Designing a nanobody against a bacterial family 25 glycosyltransferase

The target is a bacterial family 25 glycosyltransferase, or possibly one domain of it, with this sequence: MEKVKVFIINLERSEDRKKIMQEQIQKLFTYNPNLKNQLEFKFFKAIDGSKNEHLQFKSHFPWWCQLVLGRELSDSEKSCFASHYSLWKKCQELNNPIIILEDDVIFSDEFLNNSNIIEKLLNSNYEYIRFYYLFDKRIHHLNNNFYISYENTGGTQGYFIHPNAAKKFIKKAKYWFKPVDDYMDMYYYNKIQNIIYKPFLLDLSHMETTITQRKKKLNIPSKIIREVARFYFSTLRFIFTKKYH

The starting nanobody, numbered sequentially along its chain, is: QVQLQESGGGLVQAGGSLTLSCAVSGLTLRHTTMGWFRQAPGKEREFVAAILRYLGTTYYTDSVKGRFTISRDNAKNTVFLQMNSLKPEDTAVYYCAAVNGVPVDDIGTAKQYAYWGQGTQVTVSS

A model of the two together, with the target as the first chain:
């Protein structure tokens, strides 16, 4: 029986997070024991920006990010993008759907108690399914437990992904001009529907999470070019939403 | 081009056994949900069994549970239906069907399946 691989993005130096995730996995298998035959958990070494490992991906760092985003991506944001990007490539290599988790999540009651959850994901025909999101935005019911979002919901805590969706994410990620969670919300650009499972399959850990909100000063004259870029993407979003809905 | 070819049908006495095979081309079986349906003369096509893509979870209609077993060989790209303790009411044309994916609640709904074989006759004599 072939198992679904679950990759947990974990910094090598974050032993505390690794241990907590191992405890979460044990709890999951205790509450939902059939998952032992369905899931294979693997820790994936996160790209470490503090060790400049993100520089392996420097061909993806556009000088024009400042024009589109109004700032450069931080080393942490580049490293996070690189970790998810590497796993999208792994998904293509495996040619099977996978689950990608960050190392600061808790399995929700829906995940612990739904013995059919993996079959429901695998047989939904959705190619990218979010287990959680950060910002409470309007979502629309599709069927069963699945919803669709046309908003920026944020977050990369956990998701299910097919090779075809991974291919599309990779194709439009030649240049990294937004944080990876913002990029993954750009269905009008990368053409991947933002599908959400409800009730959420994950909760956030209350472990230390440093959300550094830093806005670098804008370089003049980037203000006008940024407004043109915002108009362009807003127009794409409008056309996509009107054409397909 | 997707093709499904059933084989293994025939005449068998009540209480006997048959194994149906479905050779699949144009699809990777691991990525495909497979089903068996049957149609008796004058009756609607009915669900018999399915095996879901990837994990290979199996589902059966109540009348065949414990008697029939669906299985697959991903290396040979072939699906099987082992039929034991056959009854005259099992007499039908058996069809192999395929779909990329289908919600679990709809596994027995024929219109969910995109590809069909031409069928193989199974006749169970009393």

All structures and outcomes here are computed predictions, with no binding measurements behind them.

Does L55T, in the binder's CDR2, affect how it binds the target? It seems to: predicted binding is far weaker than the starting design's. Leu55 rests against the target's Gln38, Glu119 and Leu122, and with threonine there the mutant has no reliable placement on the target. Threonine is shorter and more polar, so it plausibly cannot cover Leu122 and the hydrocarbon stems of the other side chains. The starting design remains the incumbent, the best design so far.

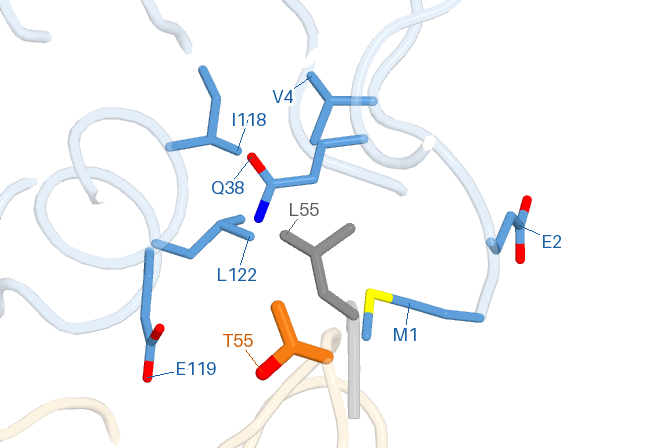
L55T near the target's Gln38, Glu119 and Leu122, with the old side chain in gray, the new one in orange and target residues in blue. Each close-up shows one of several predicted models, with close polar atoms joined by dashes; the discussion ignores those that don't recur across predictions.

Do L52F, R53K, Y54F and L55Y together strengthen, weaken or preserve binding? They weaken it greatly, by this estimate. In the incumbent's CDR2, Leu52 touches the target's Asn123, Arg53 hydrogen-bonds to the backbone of its Leu122, and Tyr54 lies against its Pro97, Leu122 and His162. The mutant finds no convincing binding position. Rings in place of leucines may crowd this stretch, while the other changes remove a guanidinium group and a hydroxyl. None can be blamed individually, and all are dropped.

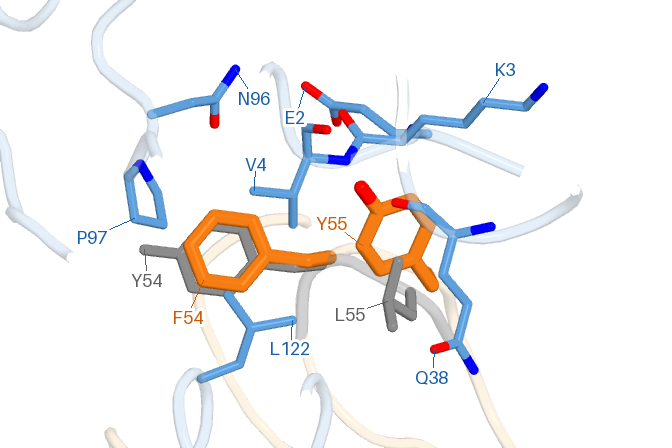
L55Y and Y54F, overlaid on the earlier design's pose, near the target's Lys3, Gln38, Pro97 and Leu122.

Would G101N, in CDR3, improve, impair or maintain binding? It likely maintains it, with about the same predicted result. Gly101 uses its backbone to hydrogen-bond to the target's Asn125. Asparagine also bonds to Asn125, touches the target's Asn123 and bonds to that residue's backbone, while the binder's Arg30 comes against the target's Asn96. The extra contacts bring no clear gain, perhaps because new hydrogen bonds merely replace bonds to water. The incumbent keeps glycine.

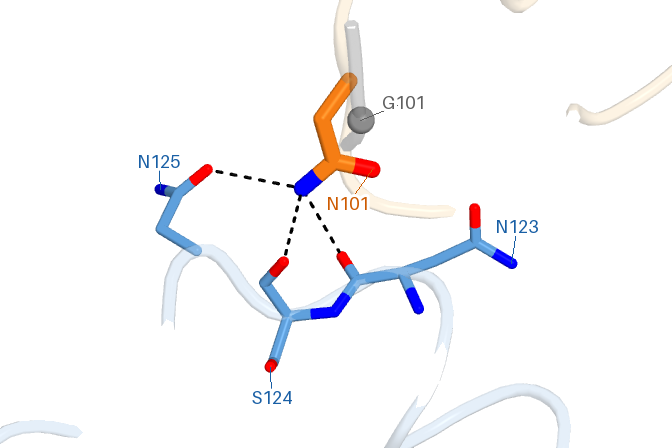
G101N beside the target's Asn123, Ser124 and Asn125.

How does H31R, in CDR1, compare with the incumbent? It probably outperforms it in predicted binding. His31 hydrogen-bonds to the backbone of the target's Asn95, whereas Arg31 bonds to that residue's side chain. Arginine's length and flexible reach may suit this polar loop better. CDR2 contacts shift too: Leu52 meets the target's Glu119, Tyr54 meets its Met1, and Leu55 trades Glu119 for the target's Lys3. Some of the gain may therefore come from a resettled interface. This mutant becomes the incumbent.

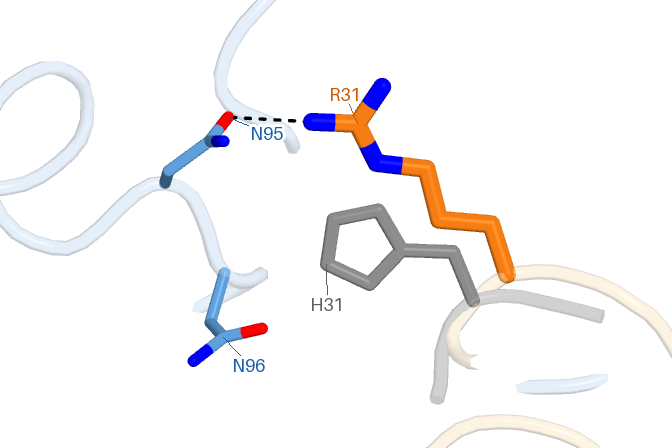
H31R beside the target's Asn95 and Asn96.

Does V104L, in CDR3, make a difference to binding? It seems to: predicted binding improves. Val104 only grazes the target's Glu119, but leucine lies against the helical residues Asn116, Glu119 and Lys120. The binder's Leu55 also picks up the target's Met1. Although that helix face is polar, its side chains have hydrocarbon stems, and leucine's extra reach probably lets it settle among them. Leu104 joins Arg31 in the new incumbent.

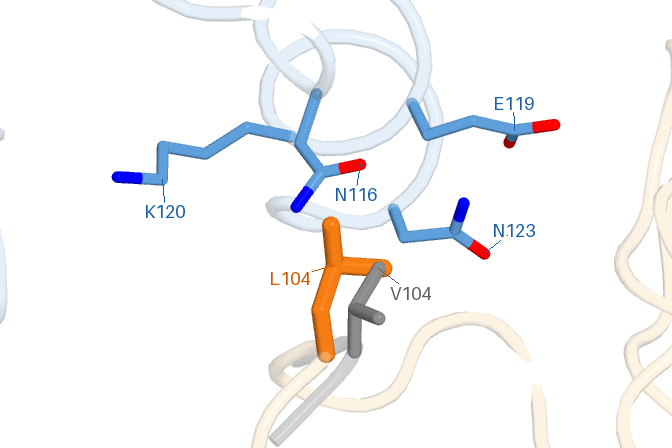
V104L near the target's Asn116, Glu119, Lys120 and Asn123.

What is the best estimate for T32I, in CDR1: stronger, weaker or preserved binding? Roughly preserved, by this prediction. Neither threonine nor isoleucine makes lasting contact with the target here, so the added hydrophobicity has no obvious partner. The binder's Leu55 loses the target's Met1 at no apparent cost. The incumbent stays.

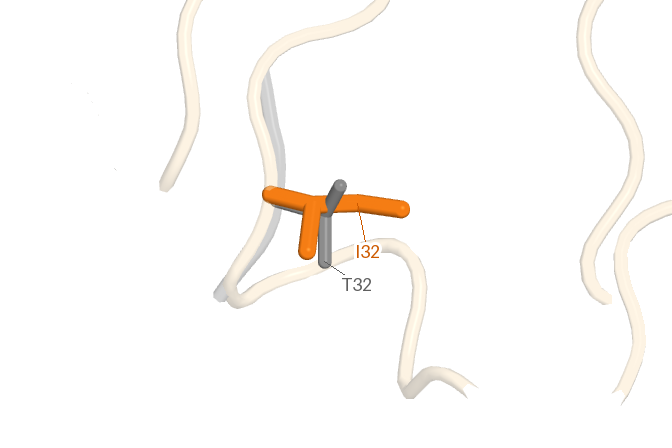
T32I, with no target residue close enough to be drawn.

Would R30M, L52F, R53W and P103S together improve, impair or maintain binding? They likely impair it severely, and the model cannot dock the mutant with confidence. In the incumbent, Arg30 hydrogen-bonds to the target's Asn95 backbone and Asn96, Leu52 leans on its Glu119, and Arg53 bonds to its Leu122 backbone. Pro103 just brushes the target's Asn123 and Asn144. Methionine cannot supply arginine's hydrogen bonds, the aromatic rings may crowd CDR2, and losing proline may loosen CDR3. These possibilities cannot be separated, and the set is discarded.

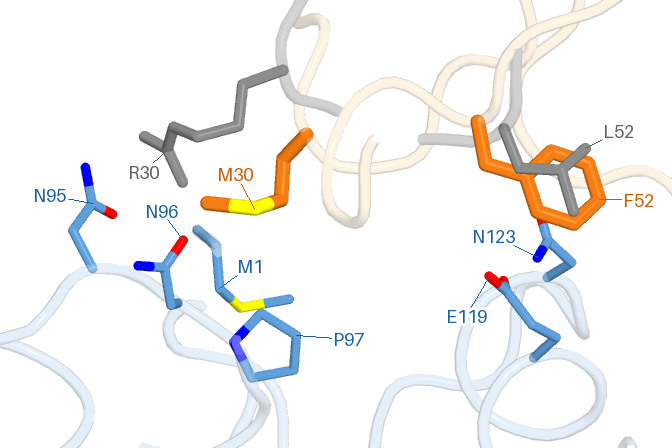
R30M and L52F, overlaid on the earlier design's pose, near the target's Asn95, Asn96, Glu119 and Asn123.

How does a mutant with L52E, R53D, L55Y and V102F fare against the incumbent? It probably underperforms by a wide margin, with no dependable binding mode predicted. Glutamate at binder position 52 would bring a like charge toward the target's Glu119, and aspartate cannot donate a hydrogen bond to the target's Leu122 backbone as arginine can. Tyrosine must fit where Leu55 nestles among the target's Met1, Lys3, Gln38 and Leu122. Val102 pairs backbone to backbone with the target's Asn123, which a bulky ring might disturb. Any of these could contribute, and none is kept.

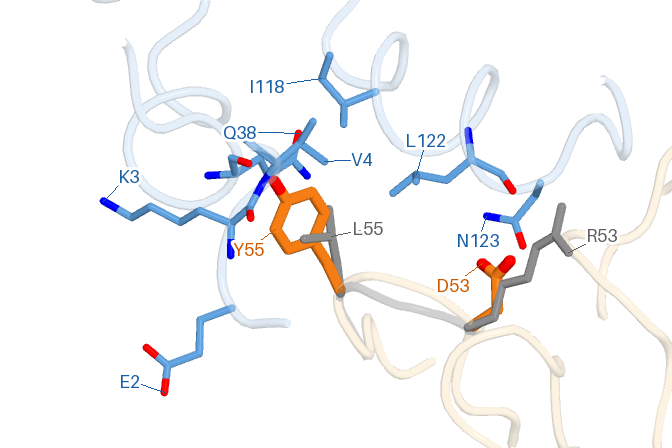
L55Y and R53D, overlaid on the earlier design's pose, near the target's Lys3, Gln38, Leu122 and Asn123.

Do L29F, R31F, N100E and L104I alter binding? They seem to: predicted binding weakens sharply. Phe31 touches the target's Asn95 but cannot keep arginine's hydrogen bond. Ile104 retains only the target's Glu119, giving up Asn116 and Lys120. Binder position 29 stays out of steady contact, and position 100 still only skims the target's Asn125. Elsewhere, the binder's Thr33 loses its bond to the target's Asn123, and Tyr54 slips off the target's Met1 and His162. The changes at 31 and 104 are natural suspects, though neither is isolated. The incumbent holds.

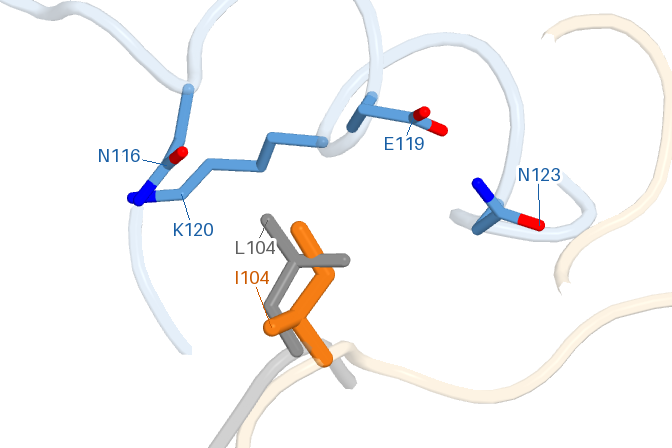
L104I near the target's Asn116, Glu119, Lys120 and Asn123.

Is binding strengthened, weakened or preserved by R30K, L52S, Y54N and L55V? Greatly weakened, by this estimate, and no trustworthy complex emerges. The incumbent's Tyr54 spans the target's Met1, Pro97, Leu122 and His162, and also hydrogen-bonds to His162. Shrinking it along with both CDR2 leucines probably strips away much of the nonpolar contact. Lysine may also fail to reproduce the bonds from the binder's Arg30. The individual costs are unknown, and the incumbent stays.

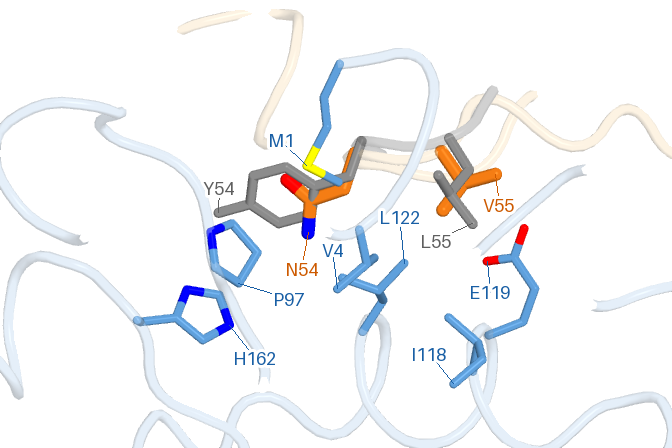
L55V and Y54N, overlaid on the earlier design's pose, near the target's Met1, Pro97, Leu122 and His162.

Would L104S improve, impair or maintain binding? It likely impairs it badly, leaving the mutant without a credible predicted position on the target. Leu104 covers the target's Asn116, Glu119 and Lys120, and serine is probably too small and polar to do so. Since valine also trails leucine, this site appears to reward nonpolar bulk and reach despite its polar surroundings. Leucine is retained.

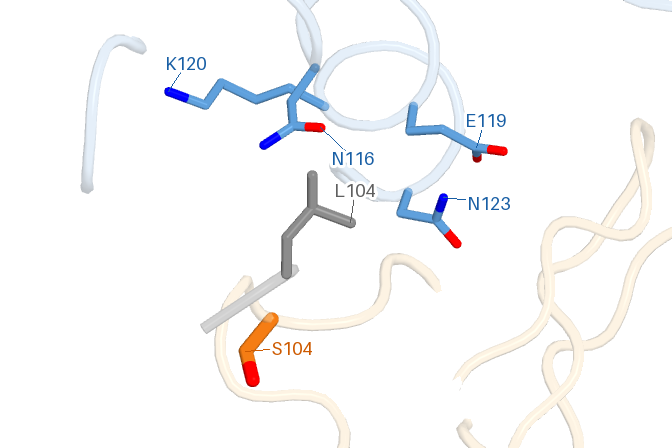
L104S, overlaid on the earlier design's pose, near the target's Asn116, Glu119, Lys120 and Asn123.

How does Q112R, in CDR3, measure up to the incumbent? It probably matches it in predicted binding. Neither glutamine nor arginine stays in touch with the target, so the new charge has no evident partner. The contact between the binder's Leu55 and the target's Met1 again disappears without clear effect. The change is not adopted.

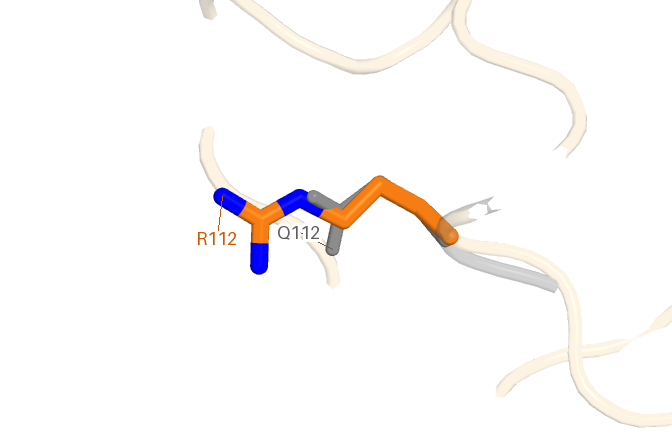
Q112R, with no target residue close enough to be drawn.

Do R30G, T32I, N100D and D106E affect binding? They seem to: predicted binding improves. Gly30 gives up arginine's hydrogen bonds to the target's Asn95 backbone and Asn96, but the binder's Arg31 takes them over. Its Thr57 also settles against the target's Glu119, while Leu55 lets go of Met1. Binder positions 32 and 106 remain without steady contact, and Asp100, like the asparagine before it, scarcely reaches the target's Asn125. Glycine may give Arg31 room or flexibility, but the contacts do not establish the cause. T32I alone is neutral, and the other changes are untested singly. All four pass into the new incumbent.

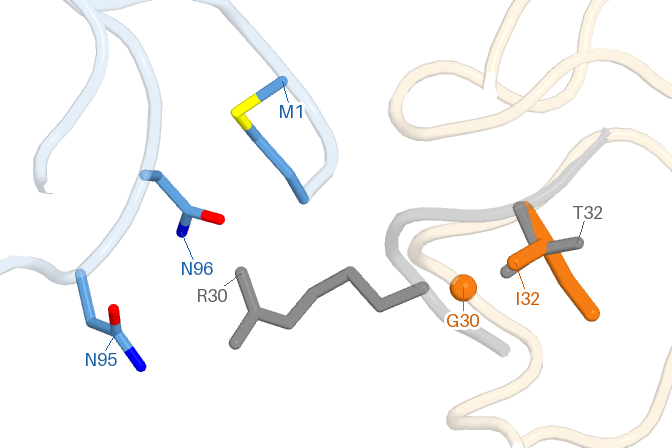
R30G and T32I, shown with the target's Met1, Asn95 and Asn96.

Do L55A, T57K, G101Q and V102Q strengthen, weaken or preserve binding? They weaken it substantially, by this estimate, and the mutant's placement becomes uncertain. Alanine removes most of the side chain that meets the target's Lys3, Gln38, Glu119 and Leu122. Lysine might seem a good partner for Glu119, but may be too long to replace Thr57's close hydrogen bond. The glutamines could disturb the backbone bonds from Gly101 and Val102 to the target's Asn125 and Asn123. No single cause is isolated, and the incumbent stands.

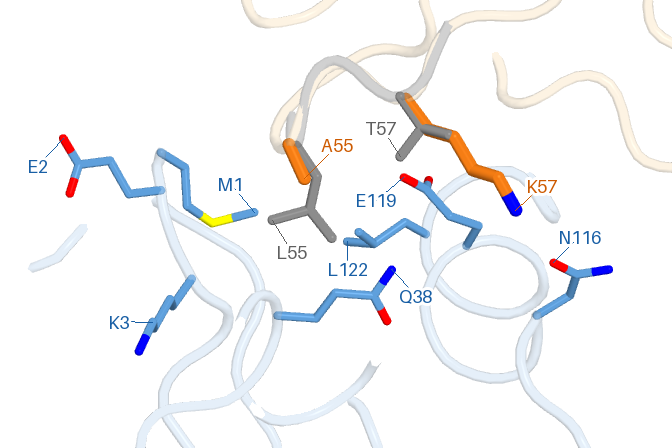
L55A and T57K, overlaid on the earlier design's pose, near the target's Lys3, Gln38, Glu119 and Leu122.

The best design overall carries R30G, H31R, T32I, N100D, V104L and D106E. It is predicted to bind far better than the start, with a confidently modelled interface.

Its sequence is: QVQLQESGGGLVQAGGSLTLSCAVSGLTLGRITMGWFRQAPGKEREFVAAILRYLGTTYYTDSVKGRFTISRDNAKNTVFLQMNSLKPEDTAVYYCAAVDGVPLDEIGTAKQYAYWGQGTQVTVSS

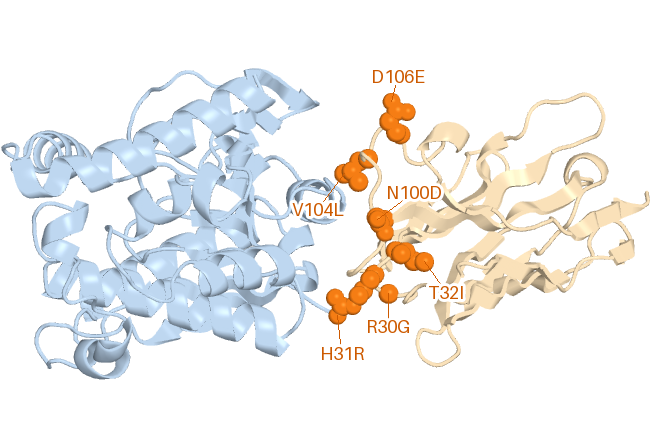
The whole final complex, with the target in pale blue, the binder in pale orange and side chains that differ from the start as orange spheres.

What does this target want from a binder? The predictions favor leucine at binder positions 55 and 104, the first covering the target's Leu122 and its neighbors, the second lying along its Asn116, Glu119 and Lys120. They also favor a long hydrogen-bond donor, arginine, at 31, facing the target's Asn95 and Asn96. Single changes support all three choices.

The modelled interface also rests on the binder's Leu52 and aromatic Tyr54 for packing, Arg53 for bonding to the target's Leu122 backbone and Asn125, and small hydroxyl-bearing Thr33 and Thr57 for bonding to its Asn123 and Glu119. Binder residues 101 and 102 contribute through their backbones. Of these, only 101 is tested alone, and it tolerates asparagine.

The predictions argue against small polar residues at 55 or 104, and against changing several CDR2 contact residues at once. They show little to gain from changing noncontacting positions such as 32 or 112 alone, or from simply adding hydrogen bonds at 101.